A proline sits in a short loop between two strands of the 26 kDa periplasmic immunogenic protein of Brucella abortus. It marks one end of our site, which runs across strands to a helix bearing leucines and valines.

Here is the target: QENQMTTQPARIAVTGEGMMTASPDMAILNLSVLRQAKTAREAMTANNEAMTKVLDAMKKAGIEDRDLQTGGIDIQPIYVYPDDKNNLKEPTITGYSVSTSLTVRVRELANVGKILDESVTLGVNQGGDLNLVNDNPSAVINEARKRAVANAIAKAKTLADAAGVGLGRVVEISELSRPPMPMPIARGQFRTMLAAAPDNSVPIAAGENSYNVSVNVVFEIK

And here is the starting minibinder, two helices joined by a loop: SRIEMLRRRFARLSARFARAIRKLEELRRENDLAYDEEPQRIVRKIERLFAQFFRVTSELVREEEQ

Predicted complex (target, then binder):
């Protein structure tokens, strides 16, 4: 008797997850210099002088050029608005404010305090933020990859055992397209953060210095 | 004086900031692949000190310019 049953190769496909964290070893400082004057040219000149001193000090402290990036220059009029105490009939420009941002990568955390002290002494007068990150996360990401594959194997073994079959050789491994990232920079999805309350087990925390890897692994069934 | 008080606060914040950085480095050297609760708490402390630093710094610059 030949009952034509076309058997497909029997397979188990699983997704494995791996996560690894690492303590940060580098700081990214976002600093700003703001100067004001009656004319835009005067304010610009004062801003450029302060920025030049800051940049020179950073280079003397050993910060390489690739680790110093100036942002664009922001020029804004300064208005005095009519109120009961002045005789103004309409908003009047009384000066200009010039602001320039600076990003500094400090590759040795021990130096961050000194770098910050020097920049303040030289005229940095607006703070931005500080991000503590990993300079080279390759080893951490590779460890997360190993954990993802181990997780997939464990899942496949559990499934095979429950189904009463043997787990065979690996026939496919693919890493899923989402790159591991140290920080989930919310693009201003404020509603998403507010609406995330349903998941008690995962708070809305920045994923800085946490690297997630997902793999899809296909095994033969024996 | 107010300038002297602000300079003392600046110095204290700077020292606290440096200590927090050193502690984070110490924890990293002990276990560079572990980023558990303690180093995470220190990172948040460093971020808070950074913000306080600029509040004091802004006042100090304003007072010294006058």
């Amino acid at each position: 008797q030949e009952n034509q049953m076309t058997t497909q190769p029997a397979r188990i496909a699983v997704t494995g997850e791996g996560m690894m964290t690492a303590s940060p070893d580098m700081a990214i400082l976002n600093l700003s210099v703001l100067r004001q004057a009656k004319t835009a040219r005067e304010a610009m000149t004062a801003n450029n002088e302060a920025m030049t001193k800051v940049l020179d000090a950073m280079k003397k402290a050993g910060i390489e050029d690739r680790d110093l990036q100036t942002g664009g220059i922001d020029i804004q009029p300064i208005y005095v608005y009519p109120d009961d105490k002045n005789n103004l009939k309409e908003p009047t420009i009384t000066g200009y404010s010039v602001s320039t941002s600076l990003t500094v990568r400090v590759r040795e955390l021990a130096n961050v305090g000194k770098i910050l002290d020097e920049s303040v002494t030289l005229g940095v007068n607006q703070g931005g933020d500080l991000n503590l990150v990993n300079d080279n996360p390759s080893a951490v990401i590779n460890e997360a990859r190993k954990r993802a594959v181990a997780n997939a194997i464990a899942k496949a073994k559990t499934l095979a055992d429950a189904a009463g079959v043997g787990l065979g050789r690996v026939v496919e491994i693919s890493e899923l397209s989402r790159p591991p990232m140290p920080m989930p920079i919310a693009r201003g999805q404020f509603r998403t953060m507010l609406a995330a309350a349903p998941d008690n087990s995962v708070p809305i925390a920045a994923g800085e210095n946490s690297y997630n890897v997902s793999v899809n692994v296909v095994f033969e069934i024996k | 004086s107010r300038i002297e008080m602000l300079r003392r606060r600046f110095a204290r914040l700077s020292a606290r900031f440096a200590r927090a950085i050193r502690k984070l480095e110490e924890l990293r050297r002990e276990n560079d692949l572990a980023y558990d609760e303690e180093p995470q708490r220190i990172v948040r402390k460093i971020e808070r000190l950074f913000a306080q630093f600029f509040r004091v710094t802004s006042e100090l610059v304003r007072e010294e310019e006058q």

The proline is the target's Pro24, and the binder's Tyr35 and Val43 lie against it. All structures and outcomes here are computed, so the rankings reflect predicted scores and no measured affinity. We compare each variant with the best design so far, the reference.

## Variant 1

A18E/Q40R/F53M is level with the start by the score. The binder's Phe53 touched the target's Leu116 and Val120, whereas methionine reaches only Leu116. Binder Glu18 finds no lasting partner, and Arg40 just grazes the target's Thr21. We keep the start.

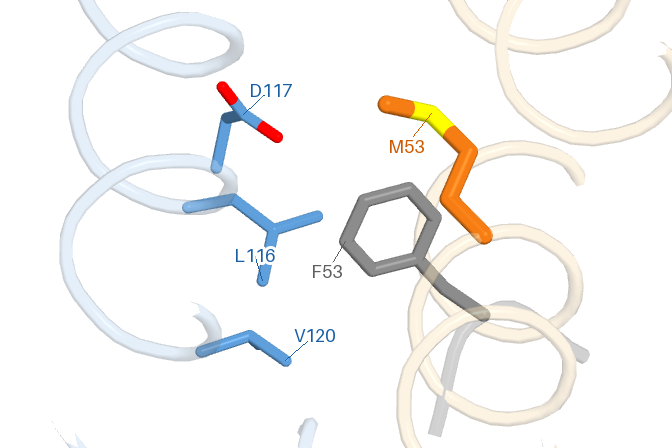
F53M, with the old side chain gray, the new one orange, and target Leu116, Asp117 and Val120 blue. Dashes in these pictures mark polar contacts in a single prediction; the description keeps to bonds found in a majority of the models.

## Variant 2

P39M/Q40R/F53M is predicted to bind more tightly. This time the binder's Arg40 forms a salt bridge with target Glu208, while Met39, like the proline it replaces, only brushes target Ser23. The charge pair may help, but Q40R and F53M brought no net gain alongside A18E, so their context seems to matter. All three edits enter the reference.

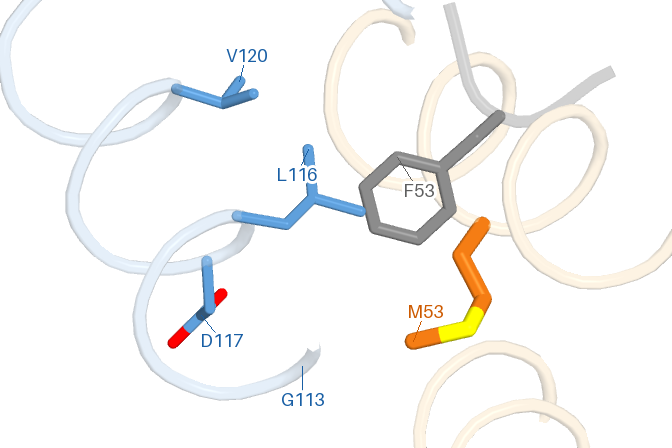
F53M beside target Gly113, Leu116, Asp117 and Val120.

## Variant 3

With R28A/F50Y, predicted affinity is essentially unchanged. The binder's Tyr50 keeps the phenylalanine's neighbours, including target Leu29, Val112 and Leu116. Alanine gives up Arg28's hydrogen bond to the target's Pro24 backbone, though a new backbone bond between binder Leu33 and target Ser23 may compensate. Neither edit is kept.

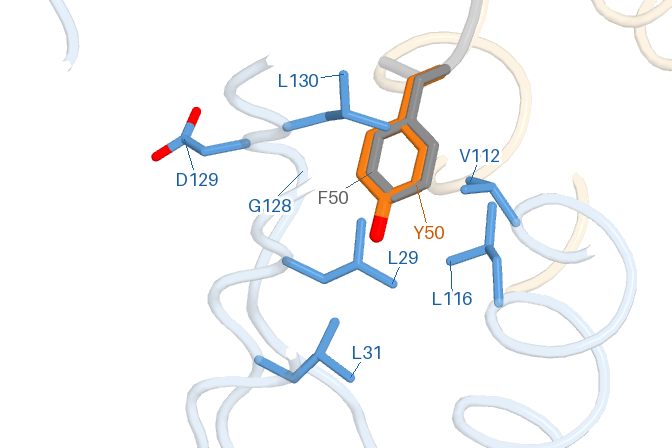
F50Y among target Leu29, Val112, Leu116 and Leu130.

## Variant 4

A18E/S58V is superior by the score and becomes the reference. Where the binder's Ser58 hardly reached target Val120, valine rests against it, one nonpolar side chain on another. Since binder Glu18 makes no steady contact, valine is the likelier contributor, although we never see it tested alone.

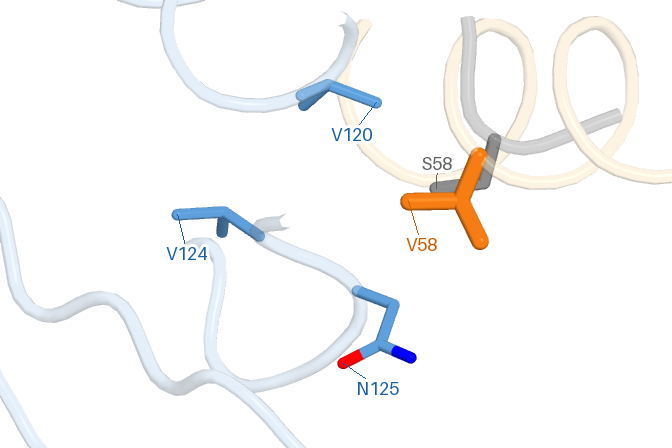
S58V near target Val120, Val124 and Asn125.

## Variant 5

For E25Q/V43N/F50Y, predicted affinity is far lower. The binder's Gln25 gains a hydrogen bond to target Glu108, but Asn43 loses valine's contact with target Pro24, and Tyr50 no longer meets target Val112 or Gly128. Tyrosine was tolerated earlier, so we might suspect the asparagine, a polar amide on a nonpolar patch. The reference stands.

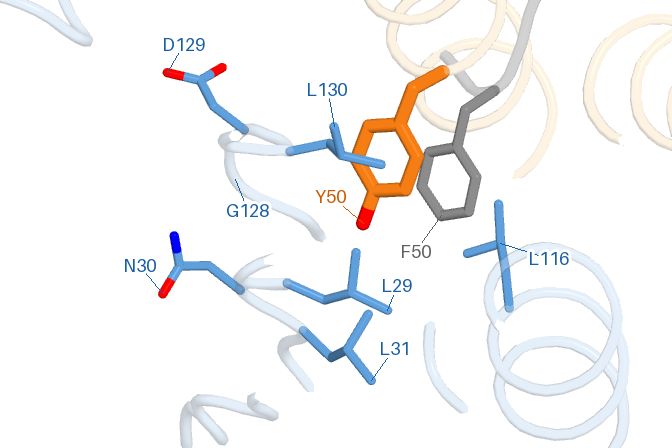
F50Y with target Leu29, Leu116, Asp129 and Leu130.

## Variant 6

R28I/Y35H/R40Q is predicted to bind much more weakly, and we leave it behind. The binder's Tyr35 lay along the target from Thr21 to Pro24; histidine holds none of that stretch. Ile28 cannot make arginine's hydrogen bond to target Pro24, and binder position 40 switches its hydrogen bond from target Thr21 to the Gly207 backbone. Losing the tyrosine's broad contact is plausibly a major cost.

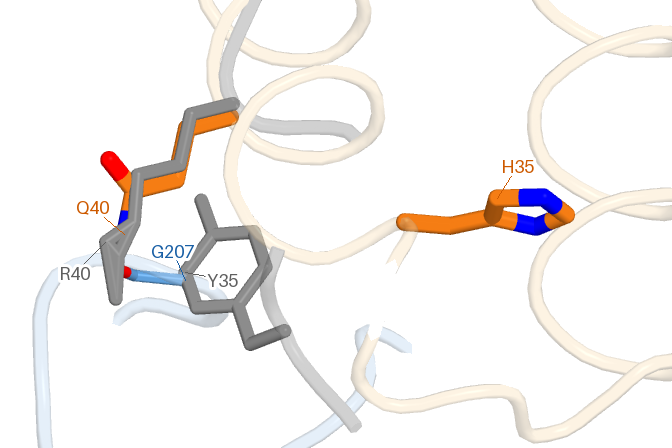
Y35H/R40Q near target Gly207, with the old binder laid onto the new pose.

## Variant 7

I21S/R28A/F50Y is inferior by the score. The binder's Ser21 still touches target Leu109, and Tyr50 adds a hydrogen bond to the target's Gly128 backbone. However, Arg28's bond to the target disappears, and binder Val43 and Ile46 both leave target Leu132. The other two edits were neutral together on an earlier reference, which casts suspicion on serine in this combination. Nothing carries forward.

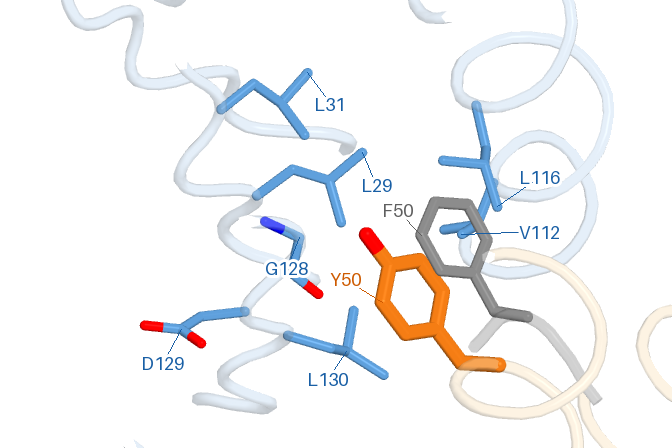
F50Y beside target Leu29, Val112, Leu116 and Gly128.

## Variant 8

Predicted affinity is much lower with F17E/R28Y/A51Y. The binder adopts a different pose, with Tyr28 against target Met44, Ile73 and Val98, where arginine had met Pro24 and Asp25. Replacing the binder's Phe17 with a charge may make its old seat on the target's nonpolar Val112 unfavorable, though the three effects cannot be separated. We keep the reference.

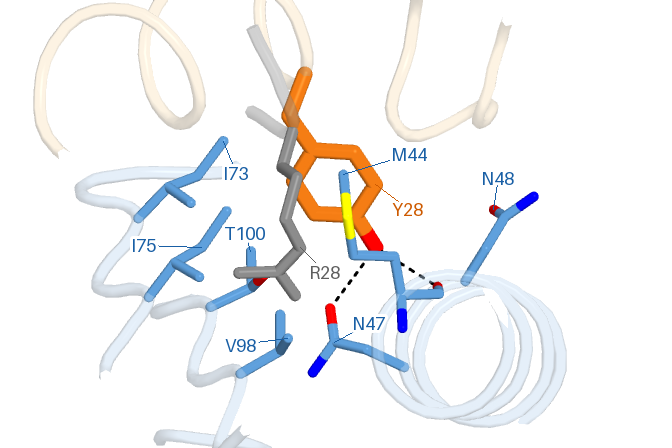
R28Y among target Met44, Asn47, Ile73 and Val98, with the old binder overlaid on the new pose.

## Variant 9

V43Y/F50L is far inferior by the score and is set aside. Again the pose differs. The binder's Tyr43 meets target Ser23 instead of Pro24 and Leu132, while Leu50 retains only Val112 of the phenylalanine's target partners. Enlarging one side chain while shrinking the other probably spoils the fit.

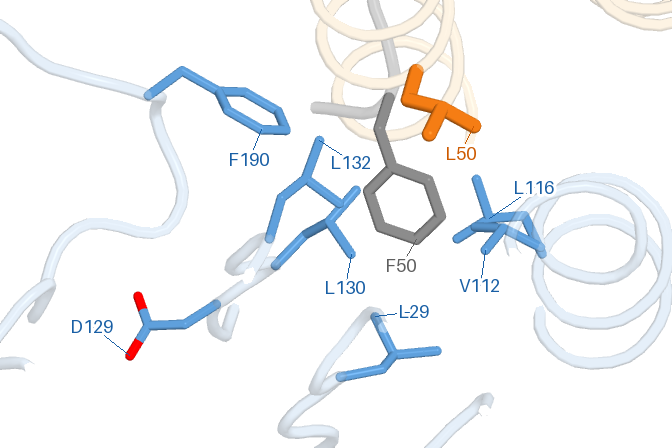
F50L with target Leu29, Val112, Leu116 and Leu132.

## Variant 10

L33F/F54L/V58N is predicted to bind far more weakly. The binder's Phe54 spanned target Val120 and the stretch from Val124 to Gly128; leucine reaches only Gly127 and Gly128. Asn58 trades nonpolar contact with target Val120 for a hydrogen bond to the Gly127 backbone, and the pose shifts. Binder Phe33 gains contacts around target Val140, apparently too little to compensate. The reference is unchanged.

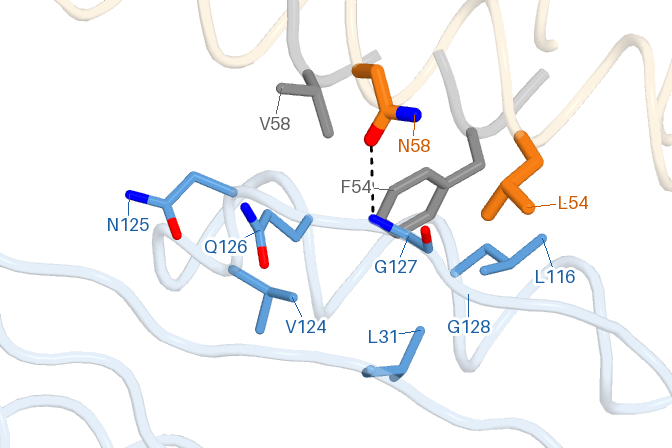
F54L/V58N along target Val124 through Gly128.

## Variant 11

E25H/L33Y/F54H has much lower predicted affinity and is dropped. In a shifted pose, the binder's His54 leaves the target loop for Asp129 and Leu130. Binder Tyr33 meets target Met20 and Glu143, while His25 has no steady partner. Both replacements of Phe54 accompany large losses, suggesting that this loop suits a broad, nonpolar ring.

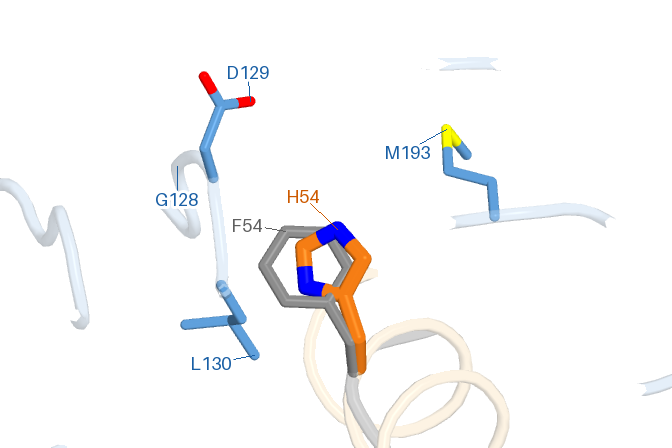
F54H near target Gly128, Asp129 and Leu130, with the old binder superimposed on the new pose.

## Variant 12

By the score, E25H/Y35W/R40H is inferior, so the reference stays. The binder's Trp35 preserves tyrosine's contacts and adds target Ala206, while His25 only skims the surface. His40 touches target Ile204 but lacks arginine's hydrogen bond to Thr21. Keeping a large ring at binder position 35 may explain why the loss is milder than in variant 6.

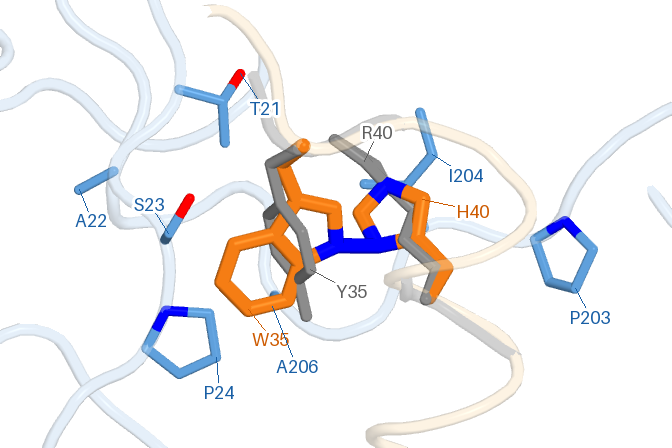
Y35W/R40H by target Thr21, Pro24, Ile204 and Ala206, with the old binder laid onto the new pose.

## Variant 13

Predicted affinity is higher for I21S/E47D/T57K, our next reference. The binder's Thr57 touched target Leu116 and Val120. Lysine keeps Val120 and adds a salt bridge to Asp117 and a hydrogen bond to Thr121, as suits a long nonpolar stem with a charged tip. That probably outweighs any cost from binder Ser21, still on target Leu109, or from the shorter Asp47, which loses a hydrogen bond to the target's Leu132 backbone.

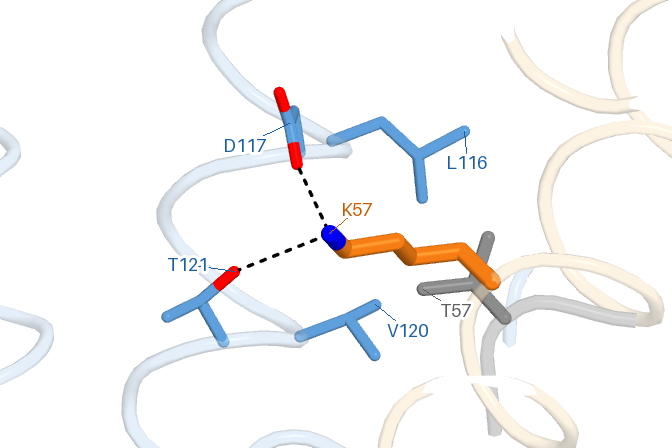
T57K with target Leu116, Asp117, Val120 and Thr121.

## Variant 14

S21I/R22E/L33F is predicted to bind slightly more tightly, and all three edits are kept. The binder's Ile21 returns a nonpolar partner to target Leu109, and Glu22 gives up arginine's contact with target Ala110. Phe33 lies on target Ala139 and Val140, as leucine did, but misses Glu143. The contacts do not clearly explain this small gain.

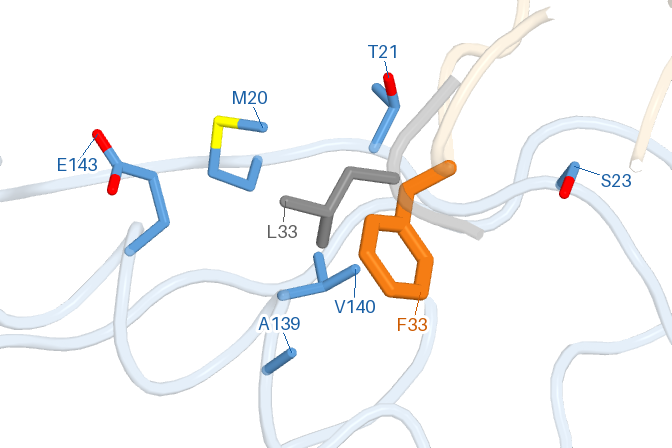
L33F near target Ala139, Val140 and Glu143.

## What the target wants

Variant 14 is the best overall, far superior to the start by the score. It carries A18E/R22E/L33F/P39M/Q40R/E47D/F53M/T57K/S58V.

Its sequence is: SRIEMLRRRFARLSARFERAIEKLEELRRENDFAYDEEMRRIVRKIDRLFAQMFRVKVELVREEEQ

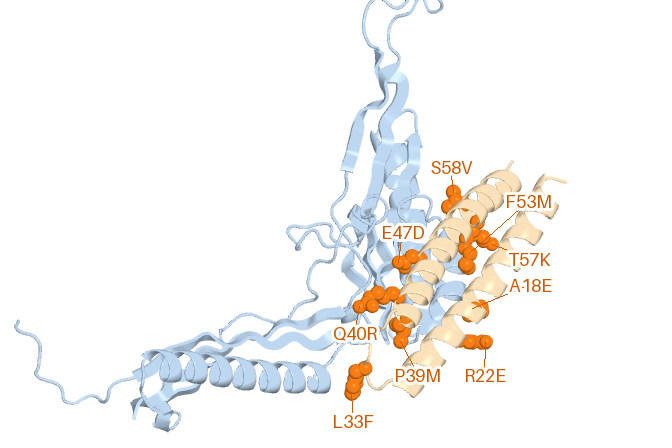
The final complex, with the target pale blue, the binder pale orange, and side chains that differ from the start as orange spheres.

The predictions favor a binder built around aromatic side chains: Phe50 among target Leu29, Val112 and Leu116, Phe54 across the loop beginning at target Val124, Phe17 on target Val112, and Tyr35 beside target Pro24. Tyrosine can be tolerated at binder position 50, but shows no advantage.

Around those rings, they favor aliphatic side chains, with Val43 on target Pro24 and Leu132, Val58 on target Val120, and perhaps Ile21 on target Leu109. Long, positive side chains complete the interface, Arg40 pairing with target Glu208 and Lys57 with target Asp117.

They disfavor smaller replacements for the binder's rings at 35, 50 and 54, a negative charge at 17, and a polar or bulky residue at 43. Because every variant combines edits, each of these preferences remains an inference.